The starting design is an antibody Fv directed against a PilZ domain-containing protein from Bacillota. All structures and binding effects described here are computed predictions, not experimental measurements.

Target sequence: MTEYKQKRHDFRSDSSYLFLFRKLGEGQATEAHEWHRSSTLNLSAGGAAIFAGNEKLAPGDFIEFQLVIPGGPVFGIAQVVRILDSGGPSDAVGISLVSVAPRDRDRIARIVLADGLENRHGKHKKHRTE

Starting design: VH: EVQLQESGPSLVKPSQTLSLTCSVTGDSLSLLQWSWIRKFPGNKLEYMGYIYLDGNTYYHPSLKSRISITRDTSKNQHYLQLSSVTTEDTATYYCANVRFGYWGEGTLVTVSA VL: DIVLTQSPATLSVTPGDSVSLSCRASQSVDINLHWYQQKSHESPRLLIKYASFRESGIPSRFSGSGSGTDFTLSINSVETEDFGMYFCQQSYDYPYTFGGGTKLEIK

Structure prediction before any mutation:
């Protein structure tokens, strides 16, 4: 048995990535340029936590997004699944990545896995006293 | 509002290079990827390729040896070059962001001796 | 390349009729299927994104459904401004591809 059998949705990266989004909505007039600039608090192949900024997001809302990671953007849609207390000037929300191309989902998984391996190597290389 | 406008010659001779410019006006922050699409006689649409904000490109495999997409961020422009054209390259050419539905007006380019 | 096959090629209707246009993909594209309208001498206009999400400003008579390989665009009570070409487009993998189109014309 190898660690490759573990489902990837359990891994998250705490690195911050540029995240642009806008709400999906029926019949509402929205200017094509009203993208909200944000960043990720954490990221996994299936989800993320992001800052909502001044945008009013509620569970069940759909957003479309542009996620900037190494190797080019990831585009898709996500659904807000919970509101989070970020402790900062704006609320955070948890989102589920609903539609992301398979190659892009794999790209996210690789970044998250690399962050997890880097943390594991850091523990071995640095003597941790906590 | 974001607007895209194609410009360039409407007639190109076979074996020459087709060169088009896309000028983007309005807020361009939301347009991180710029694409070229062409529509052939008979309504067939072909995604030719894109350029991303960082300069990375993707080209349709059938065009890879002949296509170049470049950009000038200071002018808010991106460019299409298609070399060694034939009459089969006659089409209406659009610059676009297909993911978010922004399209230029399109420009008809005819390749004829 | 992912092939998108649209049917019917032509659909002749009277204003007020309700219609459905079909798009079938050669492999699953999940919900990465979008619908465009193109009227004569105009640029393509995005109607529906991700199979079922109506683009801002699009009338509610337009709706989309489907996932995987089979997708439908529905127009309830066609209006005179709706006549023109309709294309499906997939964003599942590069190169993005378009269907051959359905022409919606007045009967």
């Amino acid at each position: 048995m190898t660690e490759y059998k573990q489902k990837r949705h359990d891994f998250r990266s705490d690195s911050s990535y540029l995240f642009l989004f806008r709400k999906l909505g029926e019949g509402q007039a929205t200017e094509a340029h009203e993208w909200h600039r944000s960043s990720t608090l954490n990221l996994s192949a299936g989800g993320a936590a992001i800052f909502a900024g001044n945008e009013k997001l509620a569970p069940g809302d759909f957003i479309e997004f542009q996620l900037v990671i190494p190797g080019g953007p990831v585009f898709g849609i996500a659904q807000v699944v919970r509101i989070l207390d970020s402790g900062g000037p704006s609320d955070a929300v948890g989102i589920s990545l609903v539609s992301v191309a398979p190659r892009d989902r794999d790209r996210i998984a690789r970044i998250v896995l690399a962050d997890g391996l880097e943390n594991r190597h850091g523990k071995h290389k640095k003597h941790r006293t906590e | 509002e974001v607007q895209l406008q194609e410009s360039g010659p409407s007639l190109v001779k076979p074996s020459q290079t087709l060169s088009l410019t896309c000028s983007v006006t309005g807020d361009s922050l939301s347009l991180l990827q710029w694409s070229w699409i062409r529509k052939f006689p008979g309504n067939k649409l072909e995604y030719m390729g894109y350029i991303y904000l960082d300069g990375n490109t993707y080209y349709h495999p059938s065009l890879k040896s002949r296509i170049s997409i470049t950009r000038d961020t200071s002018k808010n422009q991106h460019y299409l070059q298609l070399s060694s054209v034939t009459t089969e390259d006659t089409a209406t050419y659009y610059c676009a962001n297909v993911r978010f539905g922004y399209w230029g007006e399109g420009t008809l380019v005819t390749v004829s001796a | 390349d992912i092939v998108l096959t649209q049917s019917p090629a032509t659909l002749s209707v009277t204003p007020g009729d309700s219609v459905s246009l079909s798009c079938r993909a050669s492999q699953s594209v999940d919900i990465n299927l979008h619908w465009y309208q193109q009227k004569s001498h105009e640029s393509p206009r995005l109607l529906i994104k991700y199979a079922s999400f109506r683009e801002s400003g699009i009338p509610s008579r337009f709706s989309g459904s489907g996932s995987g390989t089979d997708f439908t665009l529905s127009i309830n009570s066609v209006e005179t401004e709706d006549f023109g070409m309709y294309f499906c487009q997939q964003s599942y993998d590069y190169p993005y591809t378009f269907g051959g189109g359905t022409k919606l014309e007045i009967k």

Binder residues are marked HC (heavy chain) or LC (light chain), and unmarked residues belong to the target. Numbering runs sequentially along each chain rather than following an antibody scheme.

The Fv sits across the target's strands and adjoining loops. The heavy chain covers Trp35, Gln66, Phe75 and the loop at Gly72 and Pro73. The light chain lies over Leu24, Phe62, Ile77 and Ser99, and forms salt bridges with Glu26, Glu64 and Arg103.

## Mutant 1: LC Y50Q/D93Y

LC Tyr50 in CDR-L2 rests against Ile77, and LC Asp93 in CDR-L3 forms a salt bridge with the helix residue Arg103. The mutant is predicted to bind far worse than the starting design. No reliable pose emerges. Losing either the aromatic contact or the charge pair could be responsible.

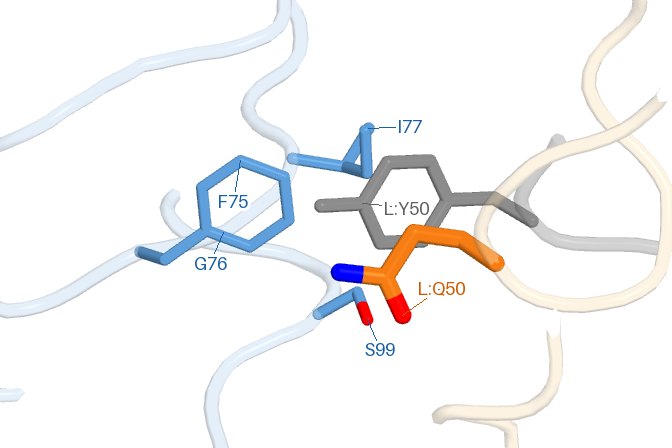
LC Y50Q near Phe75, Gly76, Ile77 and Ser99, with the old side chain gray, the new one orange and target residues blue. Here and below, any dashes link polar atoms that lie close in one sampled model; the text counts only contacts that most of the models share.

## Mutant 2: LC F53V/Y92N

LC Phe53 in CDR-L2 covers a hydrophobic patch of Leu24, Phe62 and Ile77, while LC Tyr92 in CDR-L3 leans on Pro102. This mutant is a much poorer predicted binder. The pose shifts, LC Val53 only grazes Leu24, and LC Asn92 just reaches Ala101. Valine is probably too small to span the patch, although the changes are not tested separately.

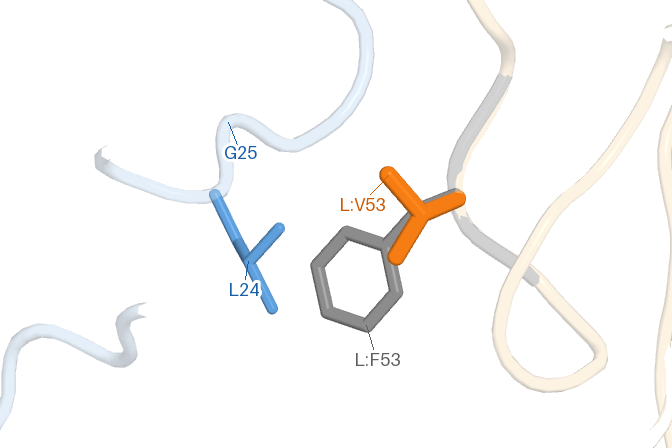
LC F53V near Leu24 and Gly25, with the old binder superimposed on the new pose.

## Mutant 3: LC F53L/Y94W

Leucine replaces LC Phe53 on the same patch, and tryptophan replaces LC Tyr94, which brushes Arg103. The pair is predicted to bind much more weakly. In a shifted pose, LC Leu53 retains Leu24 but misses Phe62 and Ile77, and LC Trp94 finds no lasting partner. Hydrophobicity alone may not substitute for a broad ring, though the tryptophan could also contribute.

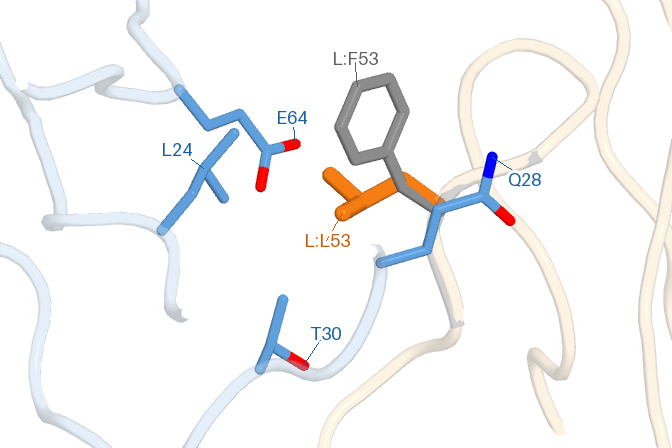
LC F53L near Leu24, Gln28, Thr30 and Glu64, with the old binder superimposed on the new pose.

## Mutant 4: HC L32F and LC D93E

HC Leu32 in CDR-H1 lies against Gln66, and LC Asp93 pairs with Arg103. The mutant is predicted to bind about as well as the starting design and is not kept. The pose moves, HC Phe32 meets Leu20, and LC Glu93 loses the salt bridge despite keeping the charge. New contacts, including HC Tyr52 with Phe75, may offset the losses.

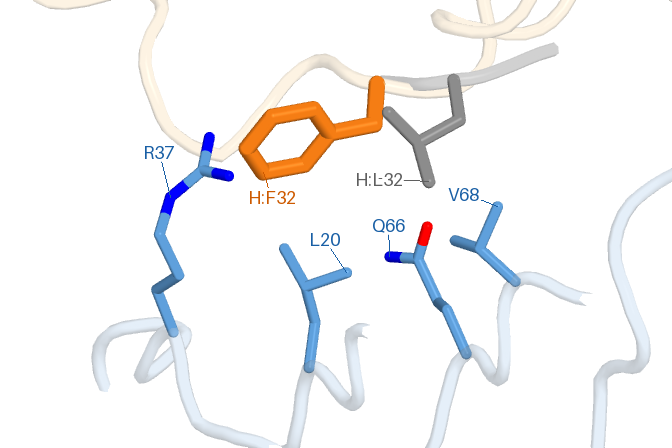
HC L32F among Leu20, Arg37, Gln66 and Val68.

## Mutant 5: LC E55Q

LC Glu55 in CDR-L2 makes only marginal contact with Arg22. Its neutral counterpart is a poorer predicted binder. LC Gln55 has no persistent target contact, and LC Phe53 slips off Ile77. Since the two side chains are similar in size, the likely cause is lost attraction to Arg22, which can act without close contact.

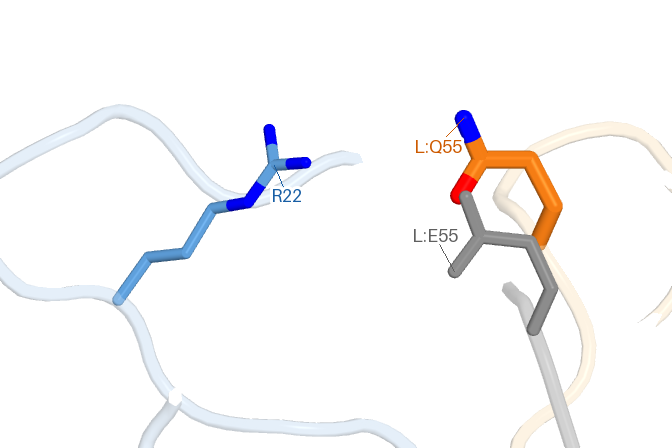
LC E55Q beside Arg22.

## Mutant 6: HC Y52R/F100V

HC Tyr52 in CDR-H2 sits against Gly72 and Pro73. HC Phe100 in CDR-H3 contacts Trp35, Glu64, Gln66 and Phe75. Together the changes give a design that is predicted to bind worse. HC Arg52 keeps the loop contacts and hydrogen-bonds to the Gly71 backbone, but brings its positive charge near Arg107. HC Val100 reaches only Trp35. Repulsion and reduced packing are both plausible costs.

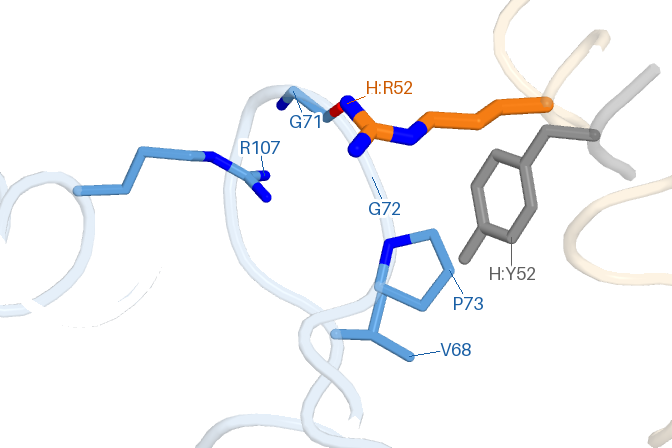
HC Y52R near Val68, Gly71, Gly72, Pro73 and Arg107.

## Mutant 7: LC Y50L/F53E

These changes replace the CDR-L2 rings that share Ile77, with LC Phe53 also covering Leu24 and Phe62. The result is a far poorer predicted binder, and its placement on the target is uncertain. A carboxylate would be costly to bury on this hydrophobic patch, and leucine offers less surface than tyrosine, but their effects cannot be separated.

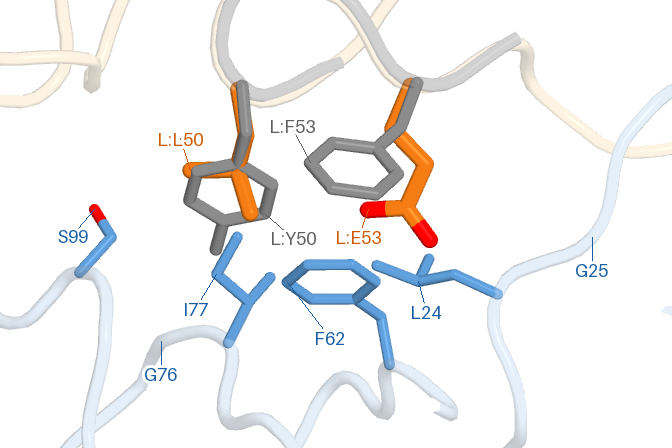
LC Y50L/F53E near Leu24, Phe62, Gly76 and Ile77, with the mutant superimposed on the earlier design's pose.

## Mutant 8: LC F53H

Here histidine replaces LC Phe53 over Leu24, Phe62 and Ile77, with no accompanying change. The mutant is predicted to bind far more weakly and has no dependable pose. A smaller, polar ring appears insufficient. Together with the valine, leucine and glutamate mutants, this suggests that the patch needs a side chain that is both broad and nonpolar.

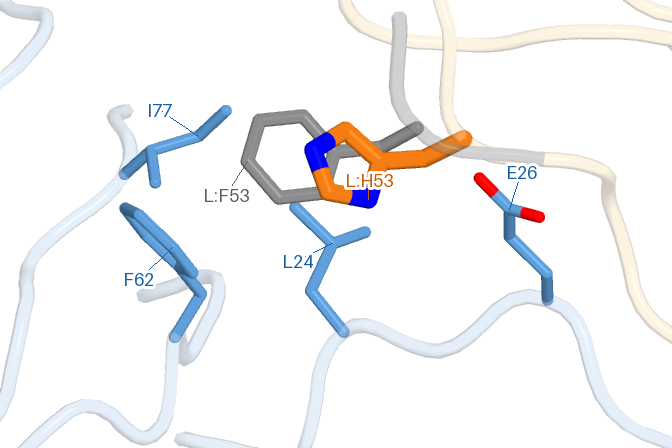
LC F53H near Leu24, Glu26, Phe62 and Ile77.

## Mutant 9: HC F100M

HC Phe100, which lies against Trp35, Glu64, Gln66 and Phe75, becomes methionine. This single change yields a poorer predicted binder. Like the earlier valine, HC Met100 holds only Trp35. HC Tyr102 gains contact with His33, but the light chain loosens at Leu24 and Ile77. A flat ring probably fills this space better than an aliphatic chain.

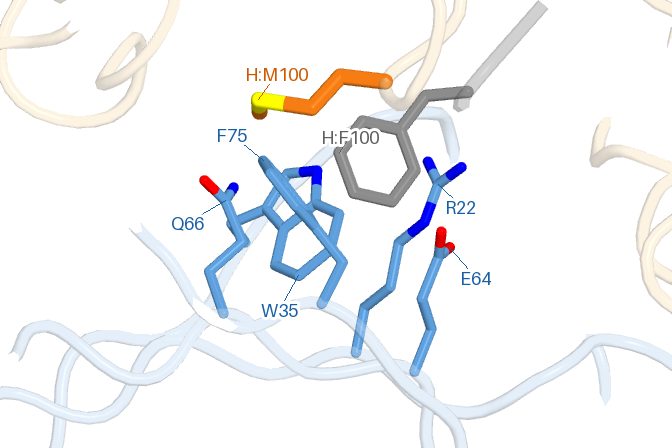
HC F100M among Arg22, Trp35, Glu64, Gln66 and Phe75.

## Mutant 10: HC Y102F

HC Tyr102 in CDR-H3 hydrogen-bonds to Arg22 and the backbone of Ala32. Without its hydroxyl, predicted binding is essentially unchanged, and the starting design remains the best design so far. HC Phe102 settles against His33, while some packing at Gln66 and Ile77 disappears. The hydrogen bonds may add little net benefit, or the new ring contact may compensate.

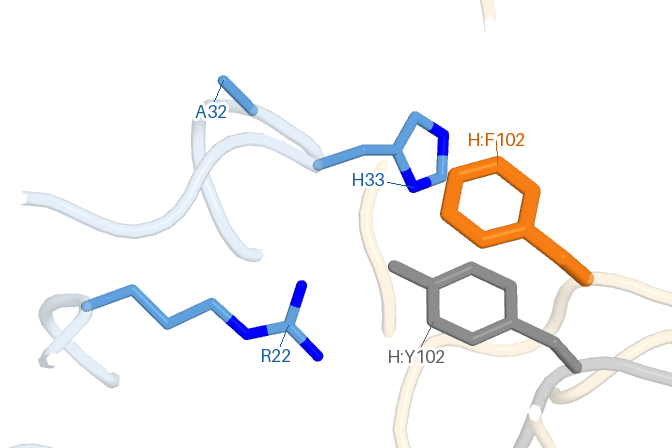
HC Y102F near Arg22, Ala32 and His33.

## Mutant 11: LC Y50R/Y92P

LC Tyr50 contacts Ile77, and LC Tyr92 contacts Pro102. With both replaced, the design is predicted to bind much worse, and no trustworthy pose is obtained. Arginine may suit the nonpolar Ile77 poorly, while proline could distort CDR-L3. Neither explanation is tested alone.

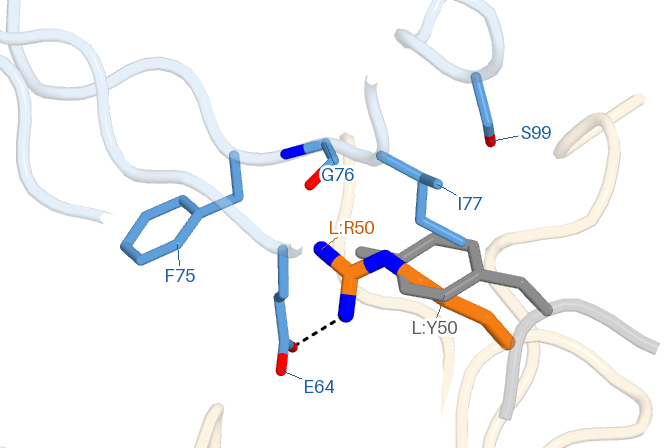
LC Y50R near Glu64, Phe75, Gly76, Ile77 and Ser99.

## Mutant 12: HC D27Q and LC K49D

HC Asp27 in CDR-H1 has no stable target contact. The framework residue LC Lys49 touches Leu24 and forms a salt bridge with Glu64, close to the like-charged Arg22. The mutant is a much poorer predicted binder. HC Gln27 remains unengaged, while LC Asp49 pairs with Arg22 but now neighbors the like-charged Glu64. The charge reversal is the likelier cause, suggesting that pairing with Glu64 is worth more at this position.

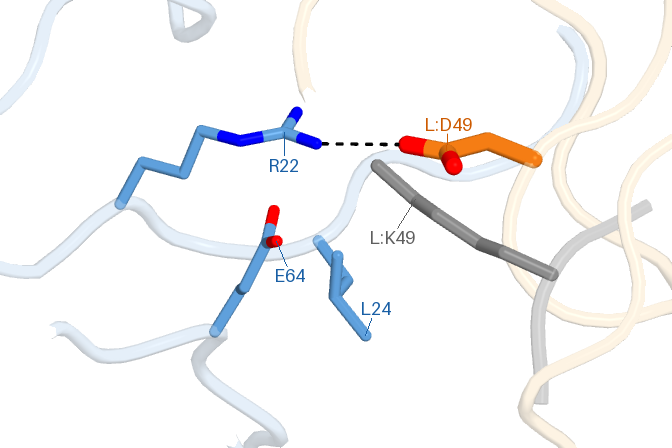
LC K49D near Arg22, Leu24 and Glu64.

## Mutant 13: HC N56F

HC Asn56 in CDR-H2 makes no consistent contact with the target. With phenylalanine here, the design is predicted to bind more tightly and becomes the best design so far. HC Phe56 lies along Gly71, Gly72 and Pro73, and HC Tyr52 trades Gly72 for Phe75. Glycines leave the loop backbone exposed, so together with proline they probably offer a good surface for a flat ring.

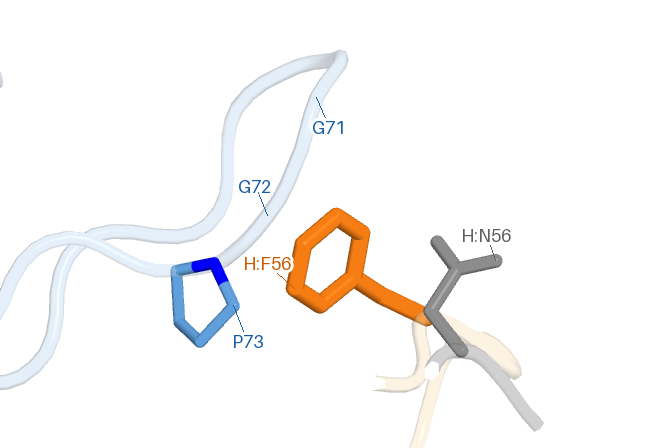
HC N56F beside Gly71, Gly72 and Pro73.

## Mutant 14: HC R99T and LC Y92N

In the design carrying HC N56F, HC Arg99 in CDR-H3 contacts Phe75 and hydrogen-bonds to Arg22 through its own backbone. LC Tyr92 rests on Pro102. The mutant is a better predicted binder than that design, and both changes are kept.

HC Thr99 meets Trp35, which HC Phe100 leaves, while HC Val98 moves against Phe75 and LC Tyr50 gains a hydrogen bond to Glu64. LC Asn92 only skims Ala101 and Pro102. The smaller side chain may let CDR-H3 repack, but neither change can be credited alone. The tolerance of LC Y92N here also suggests that LC F53V was the main liability in mutant 2.

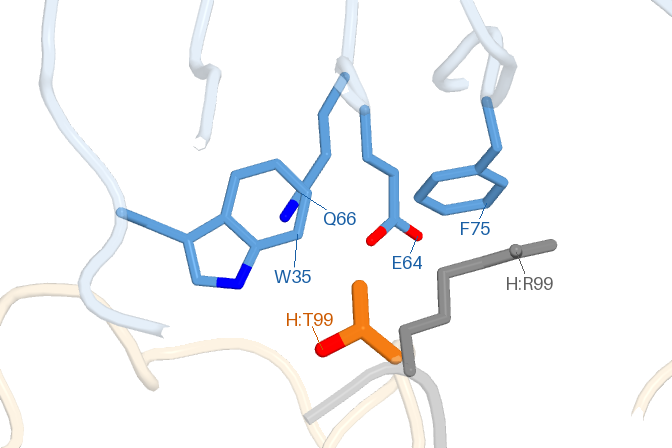
HC R99T near Trp35, Glu64, Gln66 and Phe75.

## Final design

The best design overall carries HC N56F/R99T and LC Y92N. It is predicted to bind far better than the starting design, and its interface is modelled with confidence.

Final sequence: VH: EVQLQESGPSLVKPSQTLSLTCSVTGDSLSLLQWSWIRKFPGNKLEYMGYIYLDGFTYYHPSLKSRISITRDTSKNQHYLQLSSVTTEDTATYYCANVTFGYWGEGTLVTVSA VL: DIVLTQSPATLSVTPGDSVSLSCRASQSVDINLHWYQQKSHESPRLLIKYASFRESGIPSRFSGSGSGTDFTLSINSVETEDFGMYFCQQSNDYPYTFGGGTKLEIK

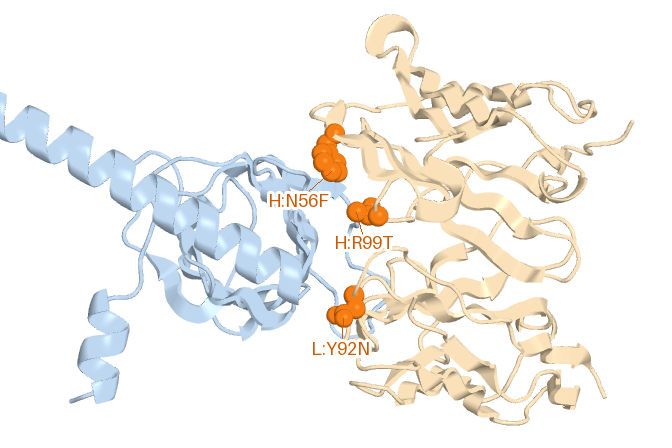
The final complex, with the target pale blue, the binder pale orange and side chains that differ from the start shown as orange spheres.

The predictions favor aromatic rings on the target's nonpolar surfaces. The clearest cases are LC Phe53 over Leu24 and Phe62, and HC Phe56 along the Gly71–Pro73 loop, with HC Tyr52 alongside on Val68, Pro73 and Phe75. Tyrosine also appears preferred at LC 50, against Glu64 and Ile77, although it is only ever replaced alongside another change. The compact HC Val98 and HC Thr99 cover Phe75 and Trp35. Phenylalanine is favored at HC 100 in the starting design, but it is not among the final design's main contacts.

The favored charges are positive at LC 49, facing Glu64, and negative at LC 55, facing Arg22. The salt bridge from LC Asp93 to Arg103 and the HC Tyr102 hydroxyl appear less essential, and LC 92 need not be aromatic. The predictions argue against smaller or polar side chains at LC 53, neutralizing LC Glu55 and, less directly, reversing the charge of LC Lys49.